The target is an anti-anti-sigma regulatory factor from Streptomyces.

Target sequence: MTAEPQSAQPGMVITAVDARHAEVTLTGHLSTRVLCDLEEWFDDLRLQRADHWVVDMRGVTRIELACAYALLRAVTAHSGTASICGGRRPVLRTLRRVGLDKAAVIVE

Starting minibinder: MSEKLKEALELARKIAEKVEDDKVRKLAERAIKSGEPGDLIMIAARVMVEHKDVGKSEDFKEFLKVLLEVVKDNSEAYKEIKEVLEKVQ

Computed backbone of the complex, before any changes:
Amino acid sequence: MTAEPQSAQPGMVITAVDARHAEVTLTGHLSTRVLCDLEEWFDDLRLQRADHWVVDMRGVTRIELACAYALLRAVTAHSGTASICGGRRPVLRTLRRVGLDKAAVIVE
Amino acid sequence: MSEKLKEALELARKIAEKVEDDKVRKLAERAIKSGEPGDLIMIAARVMVEHKDVGKSEDFKEFLKVLLEVVKDNSEAYKEIKEVLEKVQ
Repeated sequence: MTAEPQSAQPGMVITAVDARHAEVTLTGHLSTRVLCDLEEWFDDLRLQRADHWVVDMRGVTRIELACAYALLRAVTAHSGTASICGGRRPVLRTLRRVGLDKAAVIVE
Repeated sequence: MSEKLKEALELARKIAEKVEDDKVRKLAERAIKSGEPGDLIMIAARVMVEHKDVGKSEDFKEFLKVLLEVVKDNSEAYKEIKEVLEKVQ
């Protein structure tokens, strides 16, 4: 009955953490319905304590403009640095449109 | 701060007073402090989804019209706000 899902649930999973570094994976269609959840996901203390975030977006199928601004806000509120990796071209274009490339390193 | 951005911020404050939604209120407060149009876009998106009654109001329609002018040089934002405005007219 799930013959052609484009993505599973929109979400975030923290995949690695040490004293300085946090790796998180974002998944799904990041739509307005998860806008406030997205901001709350980045309030996790493990992320707030890390000096650097690696945000893996390989699993993000689509990101709506409001969610791209919410991600930008989370990155700019963080006292450390962030890298965005694995994003699909349309997703990365939206992130650059909101200016995330000025606040984080966007890598392949 | 541009005159259109100031006008949009005042309208966002009025919208925030109409909704019983702490997250909209916080977004409006952040928008006023930051001056960033992105917070206004987030308000518009949330009102359309979570507060459809306010999304039909004349104040919200005016807010979207002013916000279109604020974001006119950002084609992605302009298109998205214009689509929202068409849904509420």

All structures and binding changes are computed rather than measured, reflecting how a prediction model judges each variant's interface.

## Variant 1: E50K

The swap E50K, in binder helix 3, ranks better and enters the working design. Glu50 has no steady target contact, whereas Lys50 rests against target Cys36. Lysine's long hydrocarbon stem may supply useful packing against this target helix.

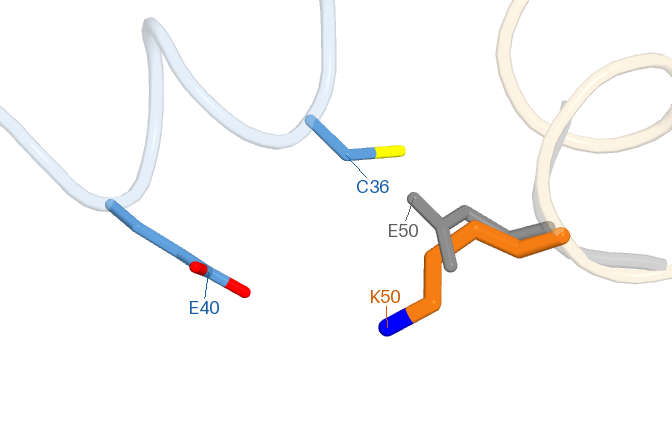
E50K near target Cys36 and Glu40, with the old side chain gray, the new one orange and target residues blue. Only one of the repeated predictions is pictured each time, with dashes for its possible hydrogen bonds; only those that persist from model to model count as bonds in the text.

## Variant 2: K23A and V49T

Pairing K23A in helix 2 with V49T in helix 3 is predicted to impair binding severely. In the working design, Lys23 grazes target Glu39, Glu40 and Asp43, and Val49 lies against target Thr32 and Cys36. The model cannot place the variant reliably. Losing a positive charge beside acids or making a nonpolar contact polar could each be responsible.

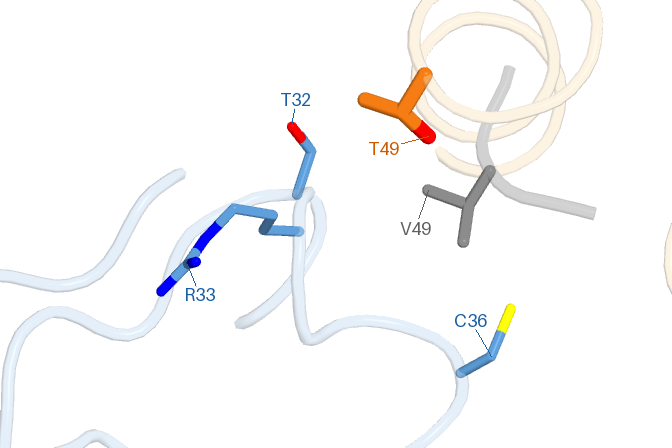
V49T with target Thr32, Arg33 and Cys36.

## Variant 3: A77T and E80T

With A77T and E80T in helix 6, the binder ranks far worse. Beforehand, Ala77 just reaches target Leu65, while Glu80 contacts target Glu64 and Leu65 and hydrogen-bonds to the latter's backbone. Threonine may be too short to keep that bond, but the new pose is uncertain and neither swap is isolated.

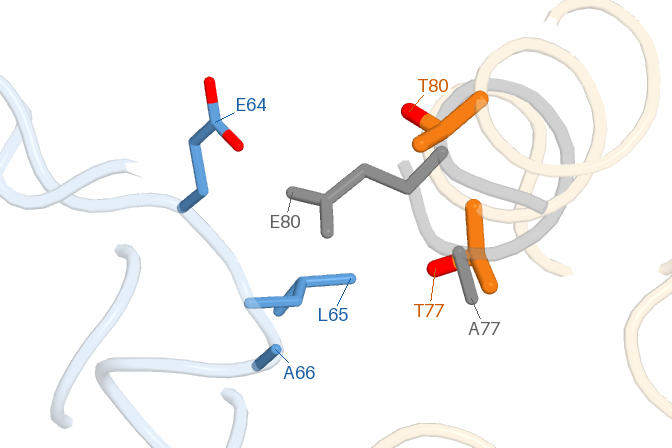
E80T and A77T, overlaid on the earlier pose, with target Glu64, Leu65 and Ala66.

## Variant 4: K23R and M42I

K23R in helix 2 and M42I in helix 3 make the design more likely to bind, by the model, and both are kept. Where Lys23 only skims the target's acidic patch, Arg23 lies along Glu39 and forms a salt bridge with Asp43. Ile42 retains methionine's contacts with target Tyr69 and Ala70 but gives up Arg73. Arginine's broad charged tip plausibly helps, though isoleucine may contribute too.

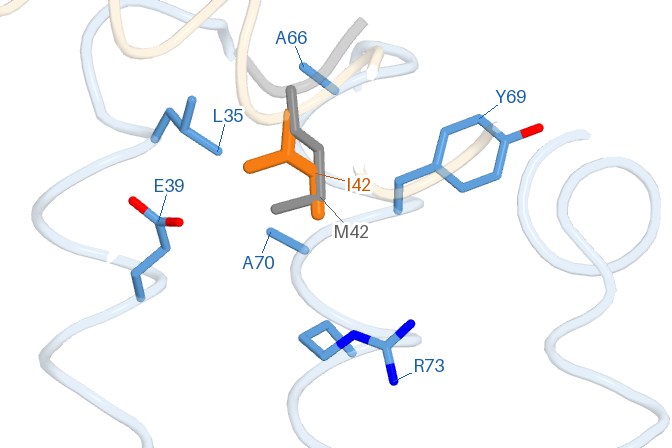
M42I among target residues including Tyr69, Ala70 and Arg73.

## Variant 5: R23F and E76V

Combining R23F in helix 2 with E76V in helix 6 ranks far worse. Both original residues form salt bridges, Arg23 with target Asp43 and Glu76 with target Arg97. Nonpolar replacements can make neither, which may be why no dependable pose emerges.

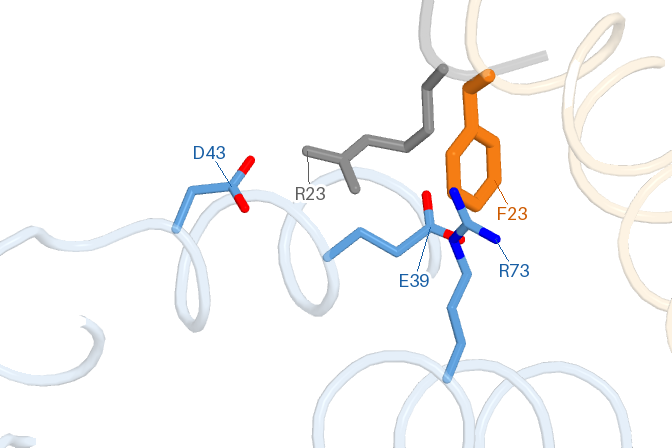
R23F with target Glu39, Asp43 and Arg73.

## Variant 6: A77M

A77M, in helix 6, leaves predicted binding essentially unchanged and is not kept. Ala77 hardly meets target Leu65, while Met77 presses against both Leu65 and Tyr69. Binder Ile41, however, loses its own contact with that tyrosine, so one hydrophobic contact may simply replace another.

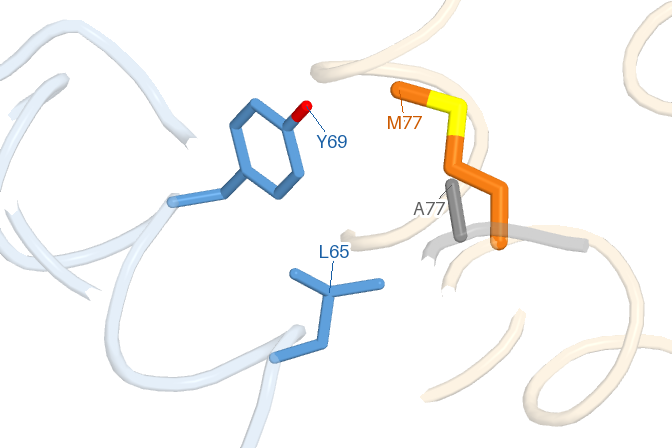
A77M beside target Leu65 and Tyr69.

## Variant 7: R23H and D39E

R23H in helix 2 plus D39E in helix 3 leaves the binder much less likely to bind, by the model. His23 still touches target Glu39 but lacks arginine's salt bridge to Asp43. Binder Asp39 pairs with target Arg73, whereas the longer glutamate finds no steady partner. Either lost bridge could matter, and keeping a charge does not guarantee keeping its geometry.

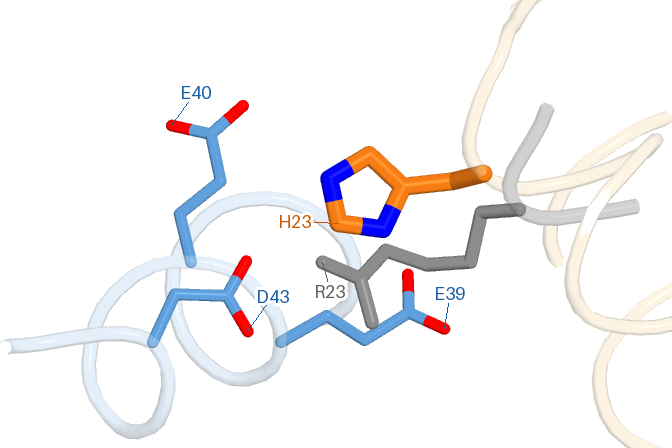
R23H with target Glu39, Glu40 and Asp43.

## Variant 8: I41F and E76A

The swaps I41F in helix 3 and E76A in helix 6 rank far worse together. Ile41 sits against target Ala66 and Tyr69; Phe41 meets Leu65 and Tyr69 instead. Ala76 only brushes target Leu65 and Arg97, without glutamate's salt bridge. A poorly fitting ring, the missing charge pair or both may account for the drop.

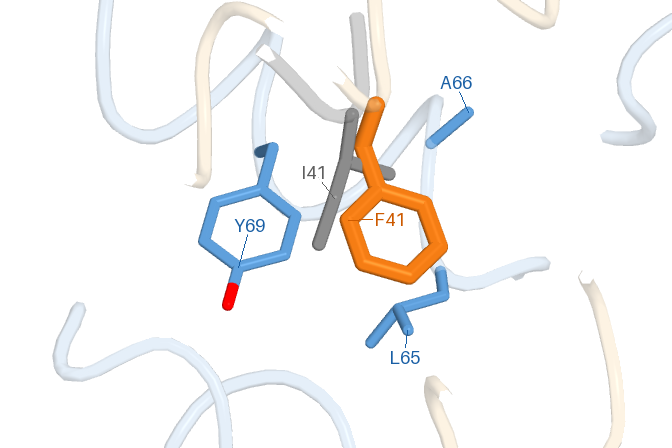
I41F with target Leu65, Ala66 and Tyr69.

## Variant 9: K50Y

K50Y, in helix 3, is predicted to impair binding greatly. Lys50 leans on target Cys36, but with tyrosine the model settles on no trustworthy arrangement. Perhaps a rigid ring cannot fit where a flexible chain does, though there are no new contacts to confirm this.

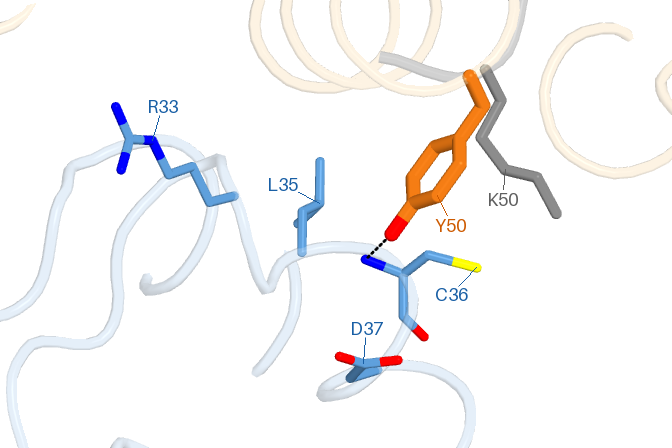
K50Y near target Arg33, Leu35, Cys36 and Asp37.

## Variant 10: K87A

K87A, near the end of helix 6, ranks far better and joins the working design. Neither lysine nor alanine makes steady target contact here. Elsewhere, binder Glu80 gains packing against target Glu64 and a hydrogen bond to the backbone of target Ala66. The helix may seat differently, but contacts at the swapped position do not explain the gain.

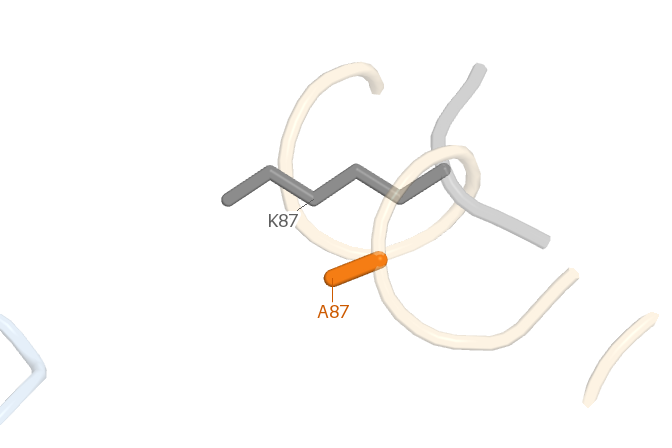
K87A, with no target residue close enough to draw.

## Variant 11: P37T and N74D

Together, P37T in helix 3 and N74D in a loop are predicted to improve binding, and both carry forward. Asn74 has no steady partner, but Asp74 forms a salt bridge with target Arg97, against which binder Glu76 also gains packing. Position 37 has no steady contact before or after. A second acid at this arginine is a plausible benefit, although an indirect effect of Thr37 remains possible.

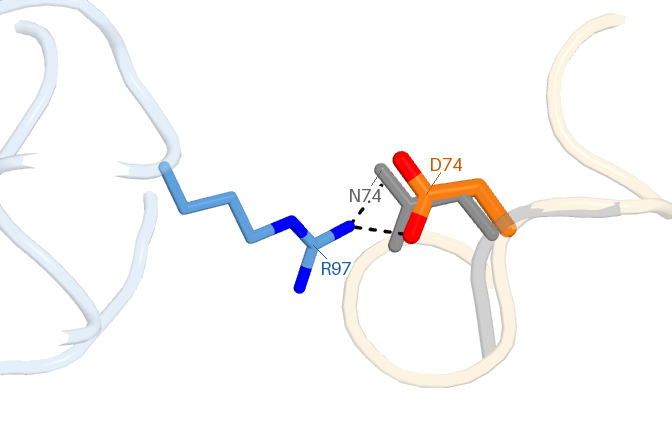
N74D beside target Arg97.

## Variant 12: G38E

With G38E in helix 3, the design is far less likely to bind, by the model. Gly38 scarcely reaches target Tyr69; Glu38 contacts it and forms a salt bridge with target Arg73. Meanwhile, binder Arg23 loses its hydrogen bond to the backbone of target Glu39, and binder Glu80 trades packing against target Glu64 for contacts with Thr32 and Ala66. The added bulk may shift the binder at a cost greater than the new bridge repays.

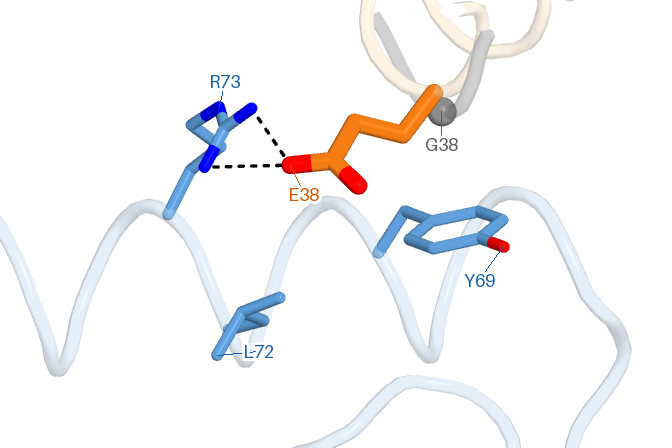
G38E with target Tyr69, Leu72 and Arg73.

## Variant 13: R23F and E76I

The variant carrying R23F in helix 2 and E76I in helix 6 ranks far worse. Its placement is unreliable, so the new contacts are unknown. Neither hydrophobic side chain can reproduce the salt bridges from Arg23 to target Asp43 and from Glu76 to target Arg97, a likely source of the loss.

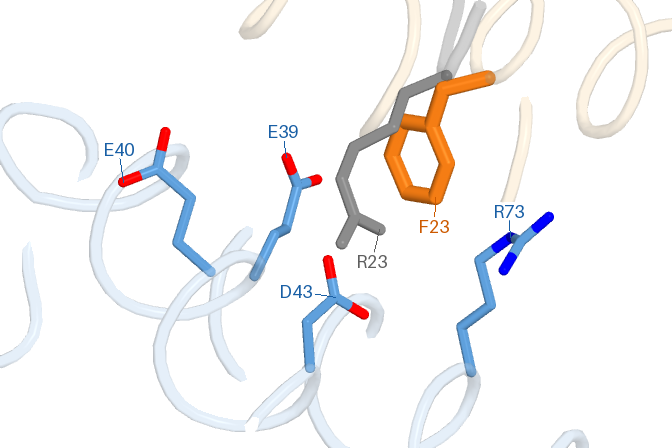
R23F near target Glu39, Glu40, Asp43 and Arg73.

## Variant 14: I42G and R46F

Predicted binding falls sharply with I42G and R46F, both in helix 3. Glycine gives up isoleucine's packing against target Tyr69 and Ala70, merely grazing Leu35 and Arg73. Phe46 keeps target Cys36 and adds Leu35, but loses arginine's salt bridge to target Glu39. Helix 2 contacts also rearrange, suggesting that the pair disturbs the wider fit.

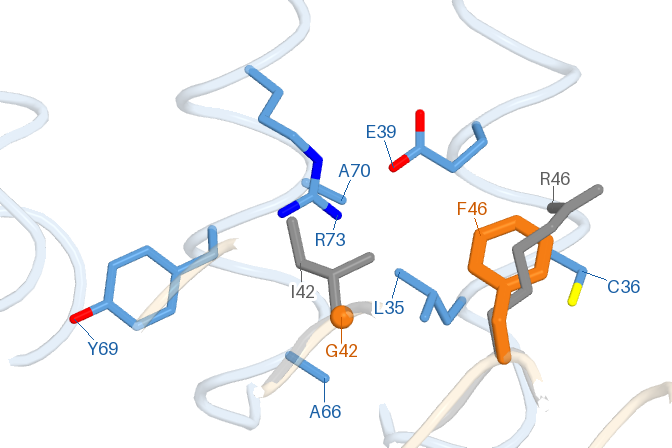
R46F and I42G among target residues including Cys36, Glu39, Tyr69 and Ala70.

## Variant 15: R23E and L27E

R23E and L27E, both in helix 2, rank worse than the working design. Glu23 loses arginine's hold on target Glu39 and Asp43. Leu27 lightly touches target Glu39; Glu27 puts a like charge beside it while bridging to target Arg73. Acids probably suit this acidic patch poorly, though the new bridge and contacts gained elsewhere may soften the loss.

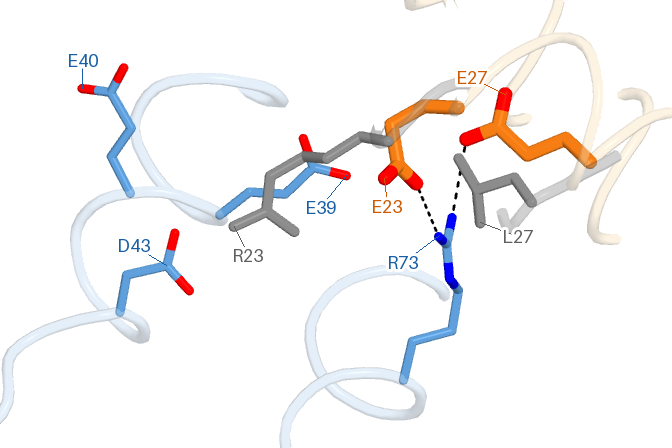
R23E and L27E with target Glu39, Glu40, Asp43 and Arg73.

## Variant 16: R23F

On its own, R23F in helix 2 is predicted to impair binding heavily. Phe23 lies against target Glu39 and Arg73, but lacks arginine's salt bridge to Asp43 and hydrogen bond to the Glu39 backbone. This isolated swap suggests that packing cannot replace those polar interactions.

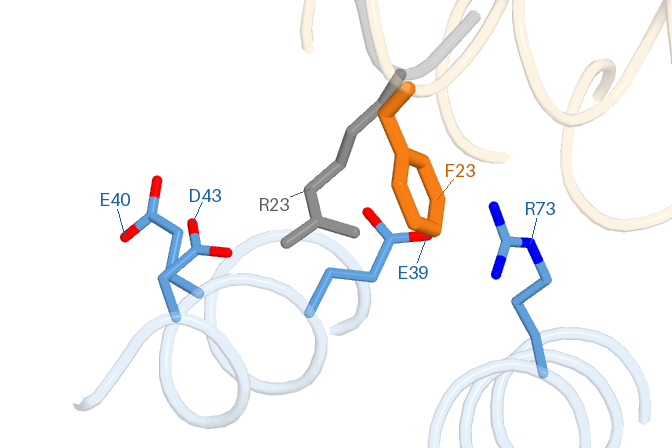
R23F with target Glu39, Glu40, Asp43 and Arg73.

## Variant 17: I41W

I41W, in helix 3, ranks far worse. Trp41 keeps isoleucine's contacts with target Ala66 and Tyr69 and adds Leu65. However, binder Arg23 and Glu80 lose hydrogen bonds to the target backbone at Glu39 and Ala66, respectively. The large ring may wedge the surfaces out of alignment.

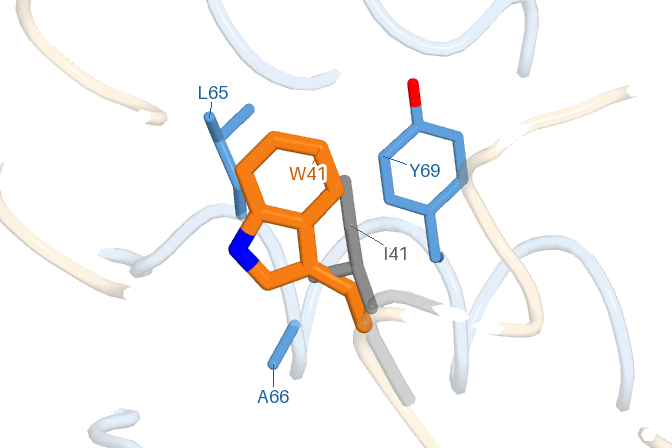
I41W beside target Leu65, Ala66 and Tyr69.

## Variant 18: R23F and D74N

R23F in helix 2 with the loop reversion D74N makes binding much less likely, by the model. The swaps remove the charges that pair with target Asp43 and Arg97, and no clear pose results. Since R23F alone causes a large drop, the share due to D74N is unknown.

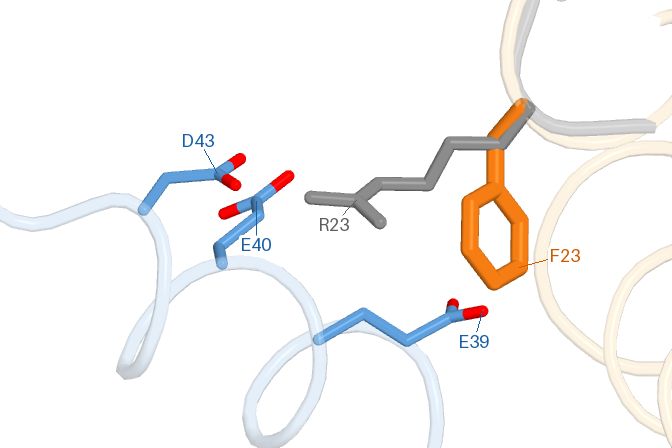
R23F, overlaid on the earlier pose, with target Glu39, Glu40 and Asp43.

## The resulting design

Variant 11 is the best overall and ranks far better than the start. It carries K23R, P37T, M42I, E50K, N74D and K87A.

Final sequence: MSEKLKEALELARKIAEKVEDDRVRKLAERAIKSGETGDLIIIAARVMVKHKDVGKSEDFKEFLKVLLEVVKDDSEAYKEIKEVLEAVQ

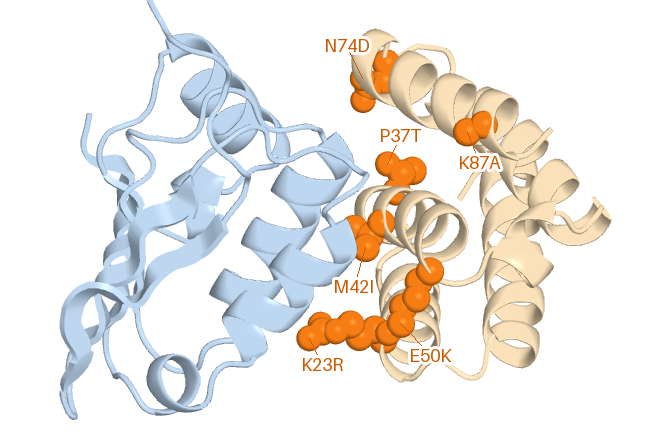
The final complex, with the target pale blue, the binder pale orange and side chains that differ from the start as orange spheres.

## What this target wants

The predictions favor a compact hydrophobic center flanked by matched charges. Medium-sized aliphatic side chains at binder positions 41 and 42 cover target Ala66, Tyr69 and Ala70, while binder Arg46, Val49 and Lys50 gather around target Cys36.

Arginine is preferred at binder position 23, facing target Glu39 and Asp43, and binder Arg46 also pairs with that glutamate. Binder acids meet the target's arginines: Asp39 at Arg73, and Asp74 and Glu76 at Arg97. Binder Glu80 hydrogen-bonds to the target backbone at Leu65 and Ala66 despite the nearby like charge of Glu64. Among these polar positions, only 23 is tested alone. Away from the interface, alanine is strongly favored over lysine at 87, for unclear reasons.

The model disfavors aromatic rings at binder positions 23, 41 and 50, glutamate in place of Gly38, and combinations that remove the salt bridges. Added contacts bring no predicted benefit in the variants that give up existing backbone hydrogen bonds to make them.